# Designing a minibinder for an archaeal PUA domain-containing protein

Target, a PUA domain-containing protein from Archaea: MQEPTPKELIRLRAVADYLFDRGVGSRLFPEGVRIIKTRGRIRQVWLGDKILCTIRASDGFIVLNRRGAELLHAALRPPRLRVMVSEEAAPFVATGKTVFAKHVISADPEIRPAEEVLVVDPGDRLLASGRALLSGEEMMAFKTGVAVVVRRGTGGA

Starting binder: RRSRFERARAIAAYLLSMGTPESEAAAADFLFSFYLGNIEDEEERRRVEARIEALGIEAEDVGLSAEEFDRIEDSEAFMEAMREKLEEVERERQ

Here is the predicted structure of the unmutated complex.
Amino acid sequence: MQEPTPKELIRLRAVADYLFDRGVGSRLFPEGVRIIKTRGRIRQVWLGDKILCTIRASDGFIVLNRRGAELLHAALRPPRLRVMVSEEAAPFVATGKTVFAKHVISADPEIRPAEEVLVVDPGDRLLASGRALLSGEEMMAFKTGVAVVVRRGTGGA
Amino acid sequence: RRSRFERARAIAAYLLSMGTPESEAAAADFLFSFYLGNIEDEEERRRVEARIEALGIEAEDVGLSAEEFDRIEDSEAFMEAMREKLEEVERERQ
Repeated sequence: MQEPTPKELIRLRAVADYLFDRGVGSRLFPEGVRIIKTRGRIRQVWLGDKILCTIRASDGFIVLNRRGAELLHAALRPPRLRVMVSEEAAPFVATGKTVFAKHVISADPEIRPAEEVLVVDPGDRLLASGRALLSGEEMMAFKTGVAVVVRRGTGGA
Repeated sequence: RRSRFERARAIAAYLLSMGTPESEAAAADFLFSFYLGNIEDEEERRRVEARIEALGIEAEDVGLSAEEFDRIEDSEAFMEAMREKLEEVERERQ
């Protein structure tokens, strides 16, 4: 595990700014982050003893771990990248269960399929992060189907 | 829905728009990593990585100019342009 060079930190922050929102990169990747590389390419980003995210080799896409999702959630104002589920669904989502469209009570309409999203309860408490399979508009309109494949729930581990 | 290359292009363009030596180095670093990650044949990728290490080639050595980058139409053209730049640097160092 090593410190990123200045160009590497700028790169990580720029990817986050592009994927999520301008200004998010410095919030998600503050000074003091550390990296793990495989074959010279950045594959993991850490802050202290907690992994923030992994970096997909094929496209540099950021895949959030729990701590990274917490930092992103704090950095983004609602409704940006939020998928809000019912109170009844919230405990199951927090354990890492799939989010179905029928459980979505609102979603950021700008979400596009394949984006990393934050799943929240009605009080905007972070429950999980994962990959959207539907747009934000589709999530609110559809009664069936998978809305979010959860990668990391906040409850239980 | 942007392809992997279209997202990579947008990220590199964002980095280049910052206009500092550090952000330009970051763009080169990103594009070089993307190039290596998209060499589909694993044996070929390992041979390329070995030559890069043996010759001390850095991402900045194979950077595309803004004009070169703007002319890249798709992933295949990008891979060709990067391969040509890398081969040029390899010739200079042998």

Every structure and binding outcome here comes from computation, not experiment.

## Helices 3 and 2 of the binder

Could E49R boost the binder's affinity? No, predicted binding falls sharply, so the starting binder remains the template, the best design so far. Its Glu49, in helix 3, lies at the fringe of target Arg39 and Arg41. With arginine there, no reliable complex emerges, probably because like charges now face each other.

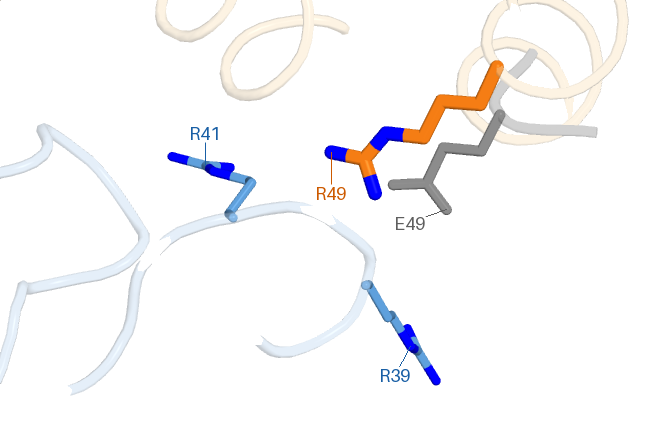
E49R beside target Arg39 and Arg41, with the old side chain gray, the new one orange and target residues blue. Each close-up shows one of several predicted models, with close polar atoms joined by dashes; some don't hold up in repeat predictions, and the text doesn't count them.

Would A50E impair recognition of the target? No, predicted recognition improves, and this design becomes the template. Neither alanine nor glutamate at this helix 3 position touches the target consistently, though binder Arg7 gains contact with target Tyr18. The benefit may be indirect, perhaps from extra negative charge near a basic surface.

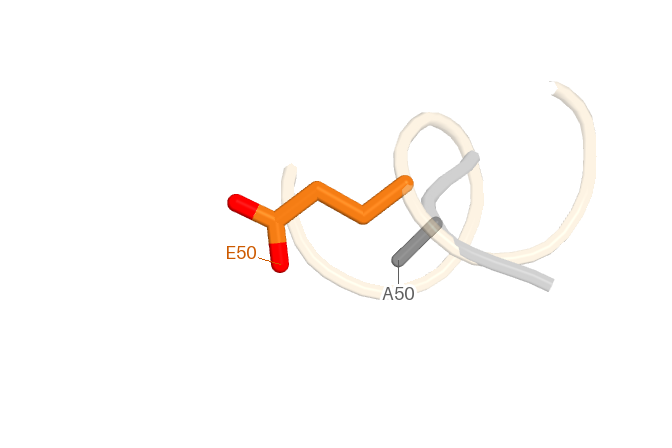
A50E, with no target residue close enough to draw.

What does E22P do to affinity? It lowers it in the prediction. Glutamate and proline at this helix 2 position both just graze target Lys7 and Ile10, so the contacts do not explain the loss. Removing an acid near a lysine, or constraining the backbone, might contribute.

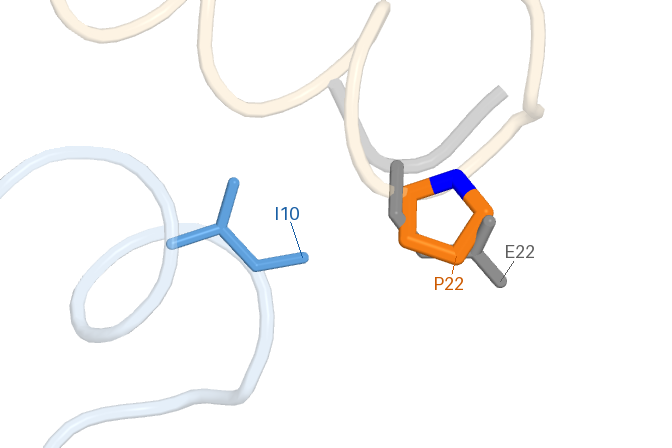
E22P near target Ile10.

Is the E49K design going to bind worse? Yes, much worse by prediction, with no dependable placement on the target. In the current template, binder Glu49 forms salt bridges with target Arg39 and Arg41. Lysine fares as arginine did, suggesting that the trouble is the charge reversal they share.

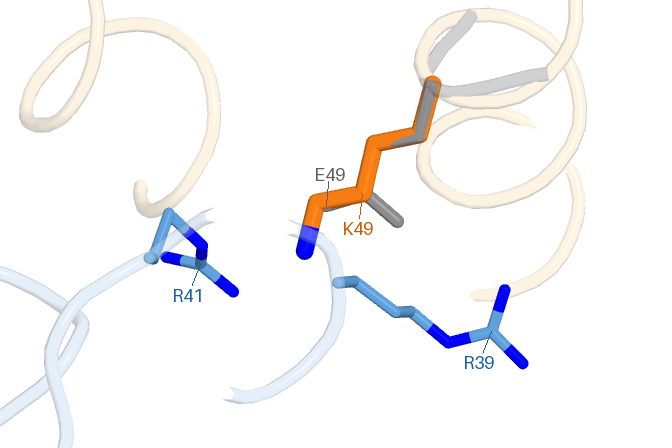
E49K, laid onto the earlier design's pose, beside target Arg39 and Arg41.

Does L36H strengthen the binder's hold? No, modelled binding weakens greatly and the complex becomes uncertain. Leu36, in binder helix 2, only brushes target Arg41, too little to explain such a drop. A polar ring may fit poorly there, or may disturb the binder's own core.

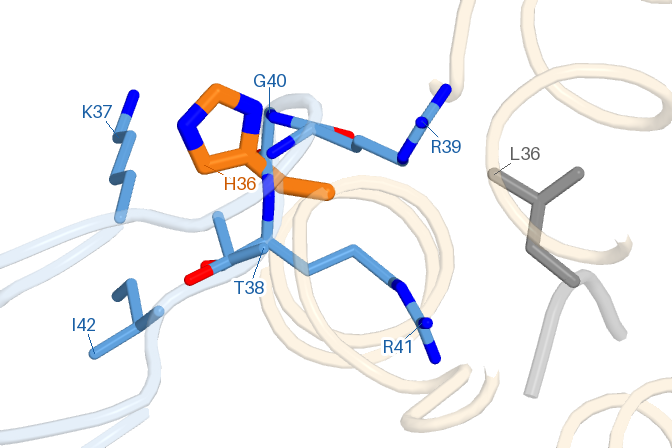
L36H, laid onto the earlier design's pose, near target Arg39, Gly40 and Arg41.

## Around the target's Tyr18 and arginine cluster

Could A10G boost binding? Yes, the prediction improves, making this the template. Ala10, in binder helix 1, rests against target Tyr18, whereas glycine scarcely reaches it. Binder Arg4 meanwhile gains a hydrogen bond to target Ser58. Losing the methyl group may let the helix settle more favorably.

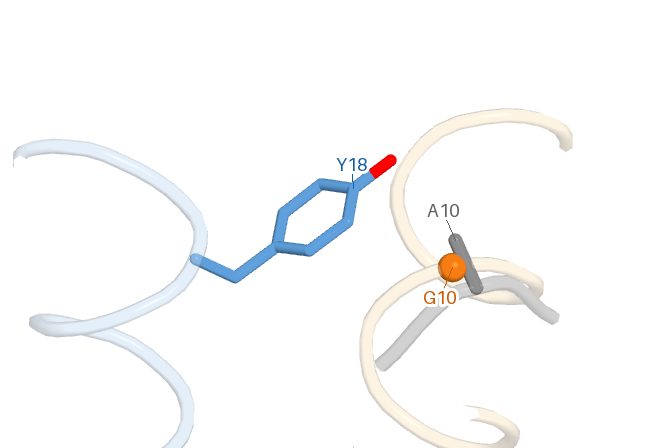
A10G next to target Tyr18.

Is it true that S33D would impair recognition? No, computed recognition improves, and the template takes on Asp33. Ser33, in binder helix 2, simply lies against target Arg41. Aspartate keeps that contact and forms salt bridges with target Arg11, Arg41 and Arg43, so the gain likely comes from placing a carboxylate amid positive charges. Binder Phe30 also reaches target Gly60, while binder Glu49 lies less closely against target Arg39.

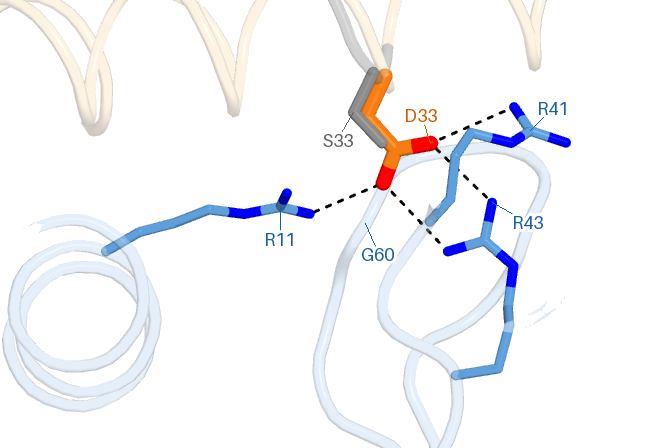
S33D among target Arg11, Arg41, Arg43 and Gly60.

What does I11M+F30G+E49W do to affinity? Predicted affinity drops steeply. In binder helix 1, methionine keeps Ile11's contacts with target Val15, Tyr18 and Phe61. In helix 2, glycine gives up Phe30's hold on target Arg11, Val15, Gly60 and Phe61. Trp49 touches target Arg39 but cannot replace the glutamate's salt bridges, and the binder's hydrogen bonds to target Asp17 and Tyr18 vanish. The lost ring and lost charge are both plausible causes, though neither is isolated.

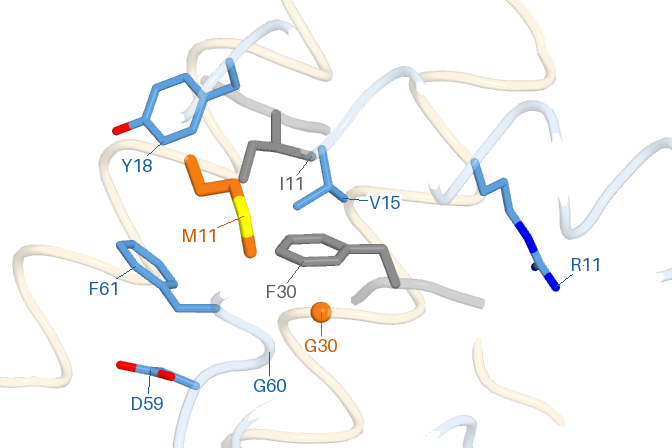
I11M and F30G with target Arg11, Val15, Tyr18, Gly60 and Phe61.

Will A8P+D33G+G37S bind worse? Yes, far worse in the model, which finds no convincing complex. In the template, Ala8 grazes target Phe61, and Gly37 skims target Arg41, Ala57 and Ser58. The design removes the carboxylate that bridges the target's arginines and puts proline into helix 1, where it could break backbone hydrogen bonding. Either might be costly, and Ser37 may contribute too.

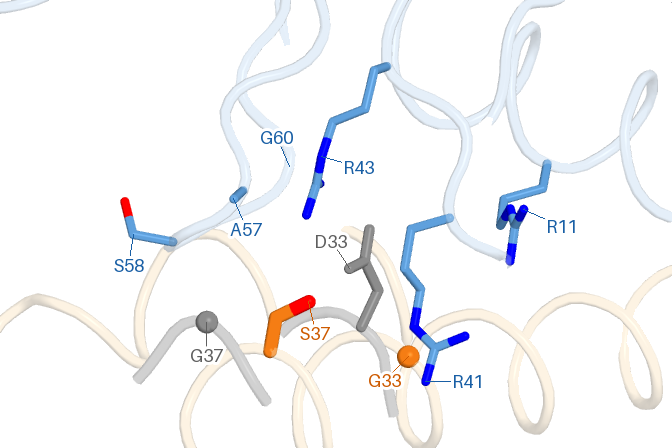
D33G and G37S near target Arg11, Arg41, Arg43, Ala57 and Ser58.

## The rim and the target's Ser58 loop

Does R46Q strengthen the binder's hold? No, predicted binding stays about level, and the template keeps Arg46. This helix 3 residue only just reaches target Arg39, and glutamine makes no lasting contact. Binder Asp29 gains a salt bridge to target Lys7, without evident benefit. Removing a like charge seems to matter little at such a marginal contact.

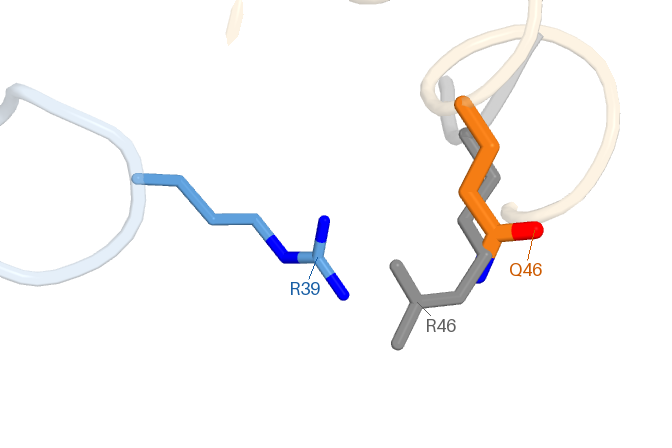
R46Q near target Arg39.

Could R7K+A26G+N38S boost affinity? Yes, it is predicted to, and all three substitutions enter the template. In binder helix 1, Lys7 keeps the arginine's contact with target Phe61, leaves Tyr18 and no longer sits close to the like-charged target Arg56. In helix 2, Gly26 only grazes a surface where alanine met target Lys7, Ile10 and Arg11, and Ser38 gives up the asparagine's hydrogen bond to the target's Ser58 backbone.

Binder Leu15 and Asp29 now both lean on target Arg11, although binder Arg4 loses a hydrogen bond to target Ser58. Less repulsion and closer seating could explain the gain, but no single substitution can be credited.

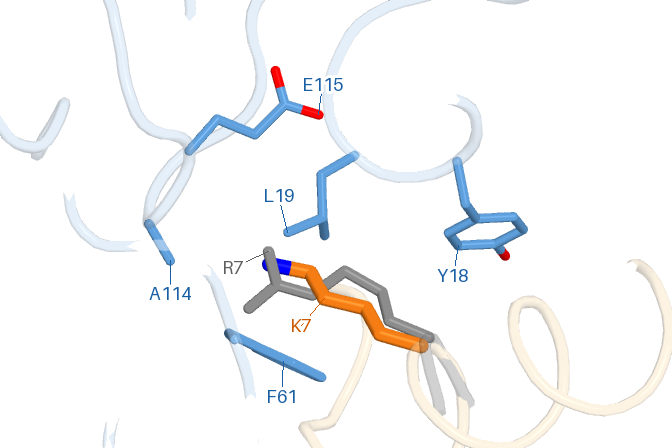
R7K near target Tyr18, Phe61 and Ala114.

Would R4Q+S23H+G37I impair recognition? Yes, predicted recognition suffers badly. In binder helix 1, Gln4 touches target Asp59 but lacks Arg4's hydrogen bond to the Ser58 backbone. In helix 2, His23 meets target Ile10 more fully than serine did, and Ile37 presses against target Arg41 and Asp59. Elsewhere, binder Leu15 leaves target Ile10 and Arg11, and binder Arg2 loses its hydrogen bond to target Tyr18. Added bulk may shift the binder, trading useful contacts for poorer ones.

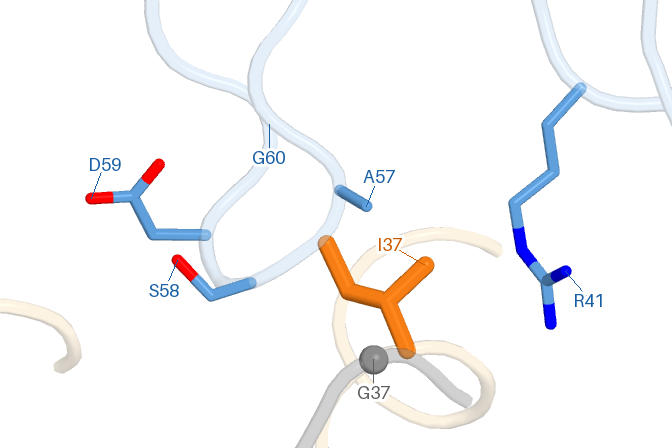
G37I beside target Arg41, Ala57, Ser58 and Asp59.

## The binder's N-terminus, helix 1 and helix 2

What does R2K+K7R+A25I do to affinity? It lowers the predicted affinity greatly. In the binder's N-terminal loop, Lys2 loses the arginine's hydrogen bond to target Tyr18. The restored Arg7 stays on target Phe61 and adds a hydrogen bond to the target's Pro113 backbone. Ile25, in helix 2, meets target Lys7 as alanine did, while binder Asp29 lies less snugly on target Arg11. The lost Tyr18 bond or the larger side chains may be responsible, but their effects cannot be separated.

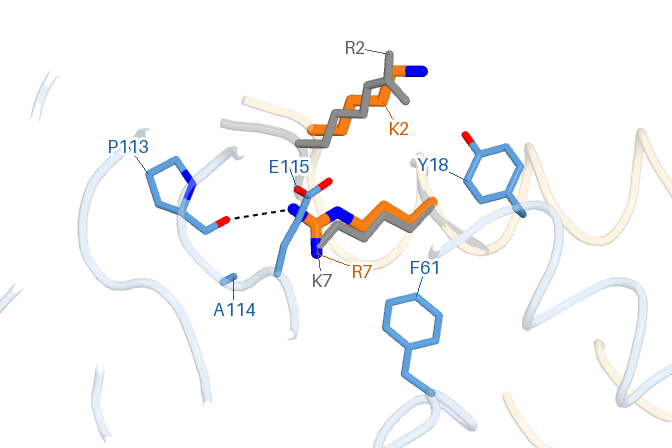
K7R and R2K with target Tyr18, Phe61 and Pro113.

Is E6D+L15E+E22Q going to bind worse? Yes, the prediction is worse. Binder Asp6 grazes target Tyr18 just as glutamate did, and the neutral Gln22 settles against target Ile10. Glu15, in helix 1, keeps the leucine's contacts with target Arg11 and Ala14 and hydrogen bonds to the Arg11 backbone, but loses Ile10. Partly burying a charge in this nonpolar spot may cost more than the bond returns, though the other substitutions could share the blame.

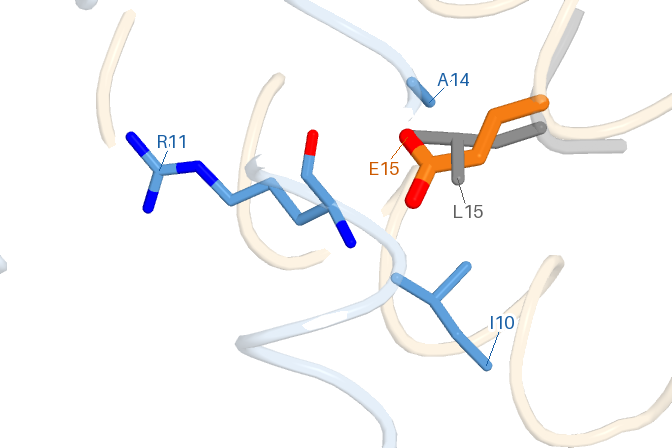
L15E against target Ile10, Arg11 and Ala14.

Does G37A strengthen the binder's hold? No, computed binding gets weaker. In helix 2, the new methyl group contacts target Ser58, which glycine only skimmed. Binder Leu15 and Asp29 both lose contact with target Arg11, and Asp29 forms its salt bridge with target Lys7 instead. Even a small side chain seems to nudge the binder aside, consistent with the poor predictions for the designs containing Ser37 and Ile37.

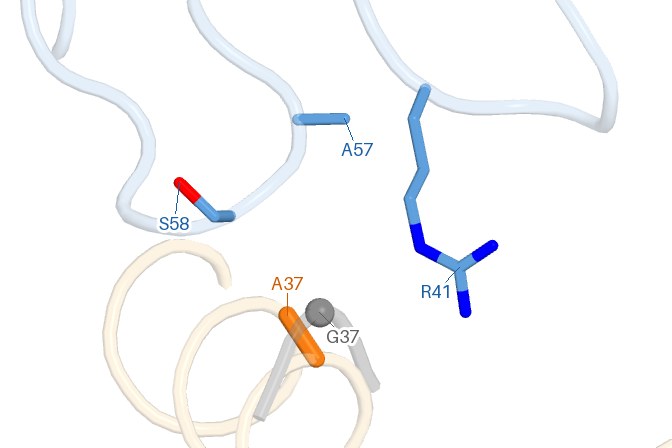
G37A beside target Arg41, Ala57 and Ser58.

## What this target wants from a binder

The best design carries R7K+A10G+A26G+S33D+N38S+A50E. It is predicted to bind far better than the starting binder, with a confidently modelled interface.

Its sequence: RRSRFEKARGIAAYLLSMGTPESEAGAADFLFDFYLGSIEDEEERRRVEERIEALGIEAEDVGLSAEEFDRIEDSEAFMEAMREKLEEVERERQ

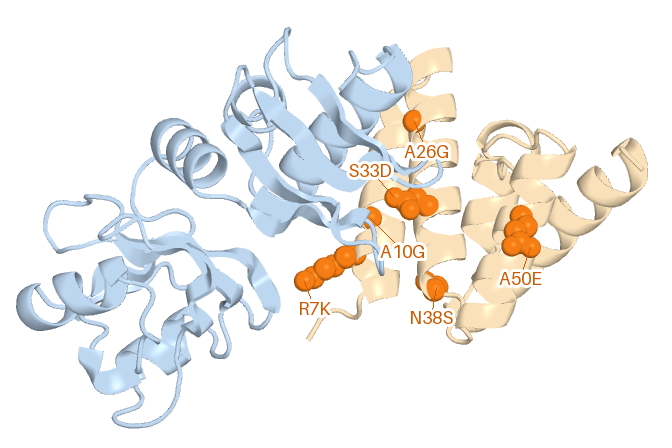
The final complex, with the target pale blue, the binder pale orange and side chains that differ from the start as orange spheres.

The predictions favor acids facing the target's basic residues. Binder Asp33 pairs with target Arg11, Arg41 and Arg43, and binder Glu49 with Arg39 and Arg41. Binder Asp29 and Glu60 add salt bridges to target Arg11 and Lys7, respectively, and an acid at position 50 appears to help indirectly.

The favored design also has a nonpolar center. Binder Ile11 and Phe30 cover target Val15 and Phe61, binder Leu15 meets target Ile10 and Ala14, and binder Leu36 rests on target Arg41. Around them, binder Arg2, Arg4 and Tyr14 hydrogen bond to target Tyr18, Ser58 and Asp17, respectively, although these roles are never tested alone.

Finally, the predictions favor glycine at binder positions 10 and 37 and, as a group, Lys7, Gly26 and Ser38. They argue against positive charge at 49, histidine at 36, proline at 22, and added bulk at 37, even when it makes new contact with the target.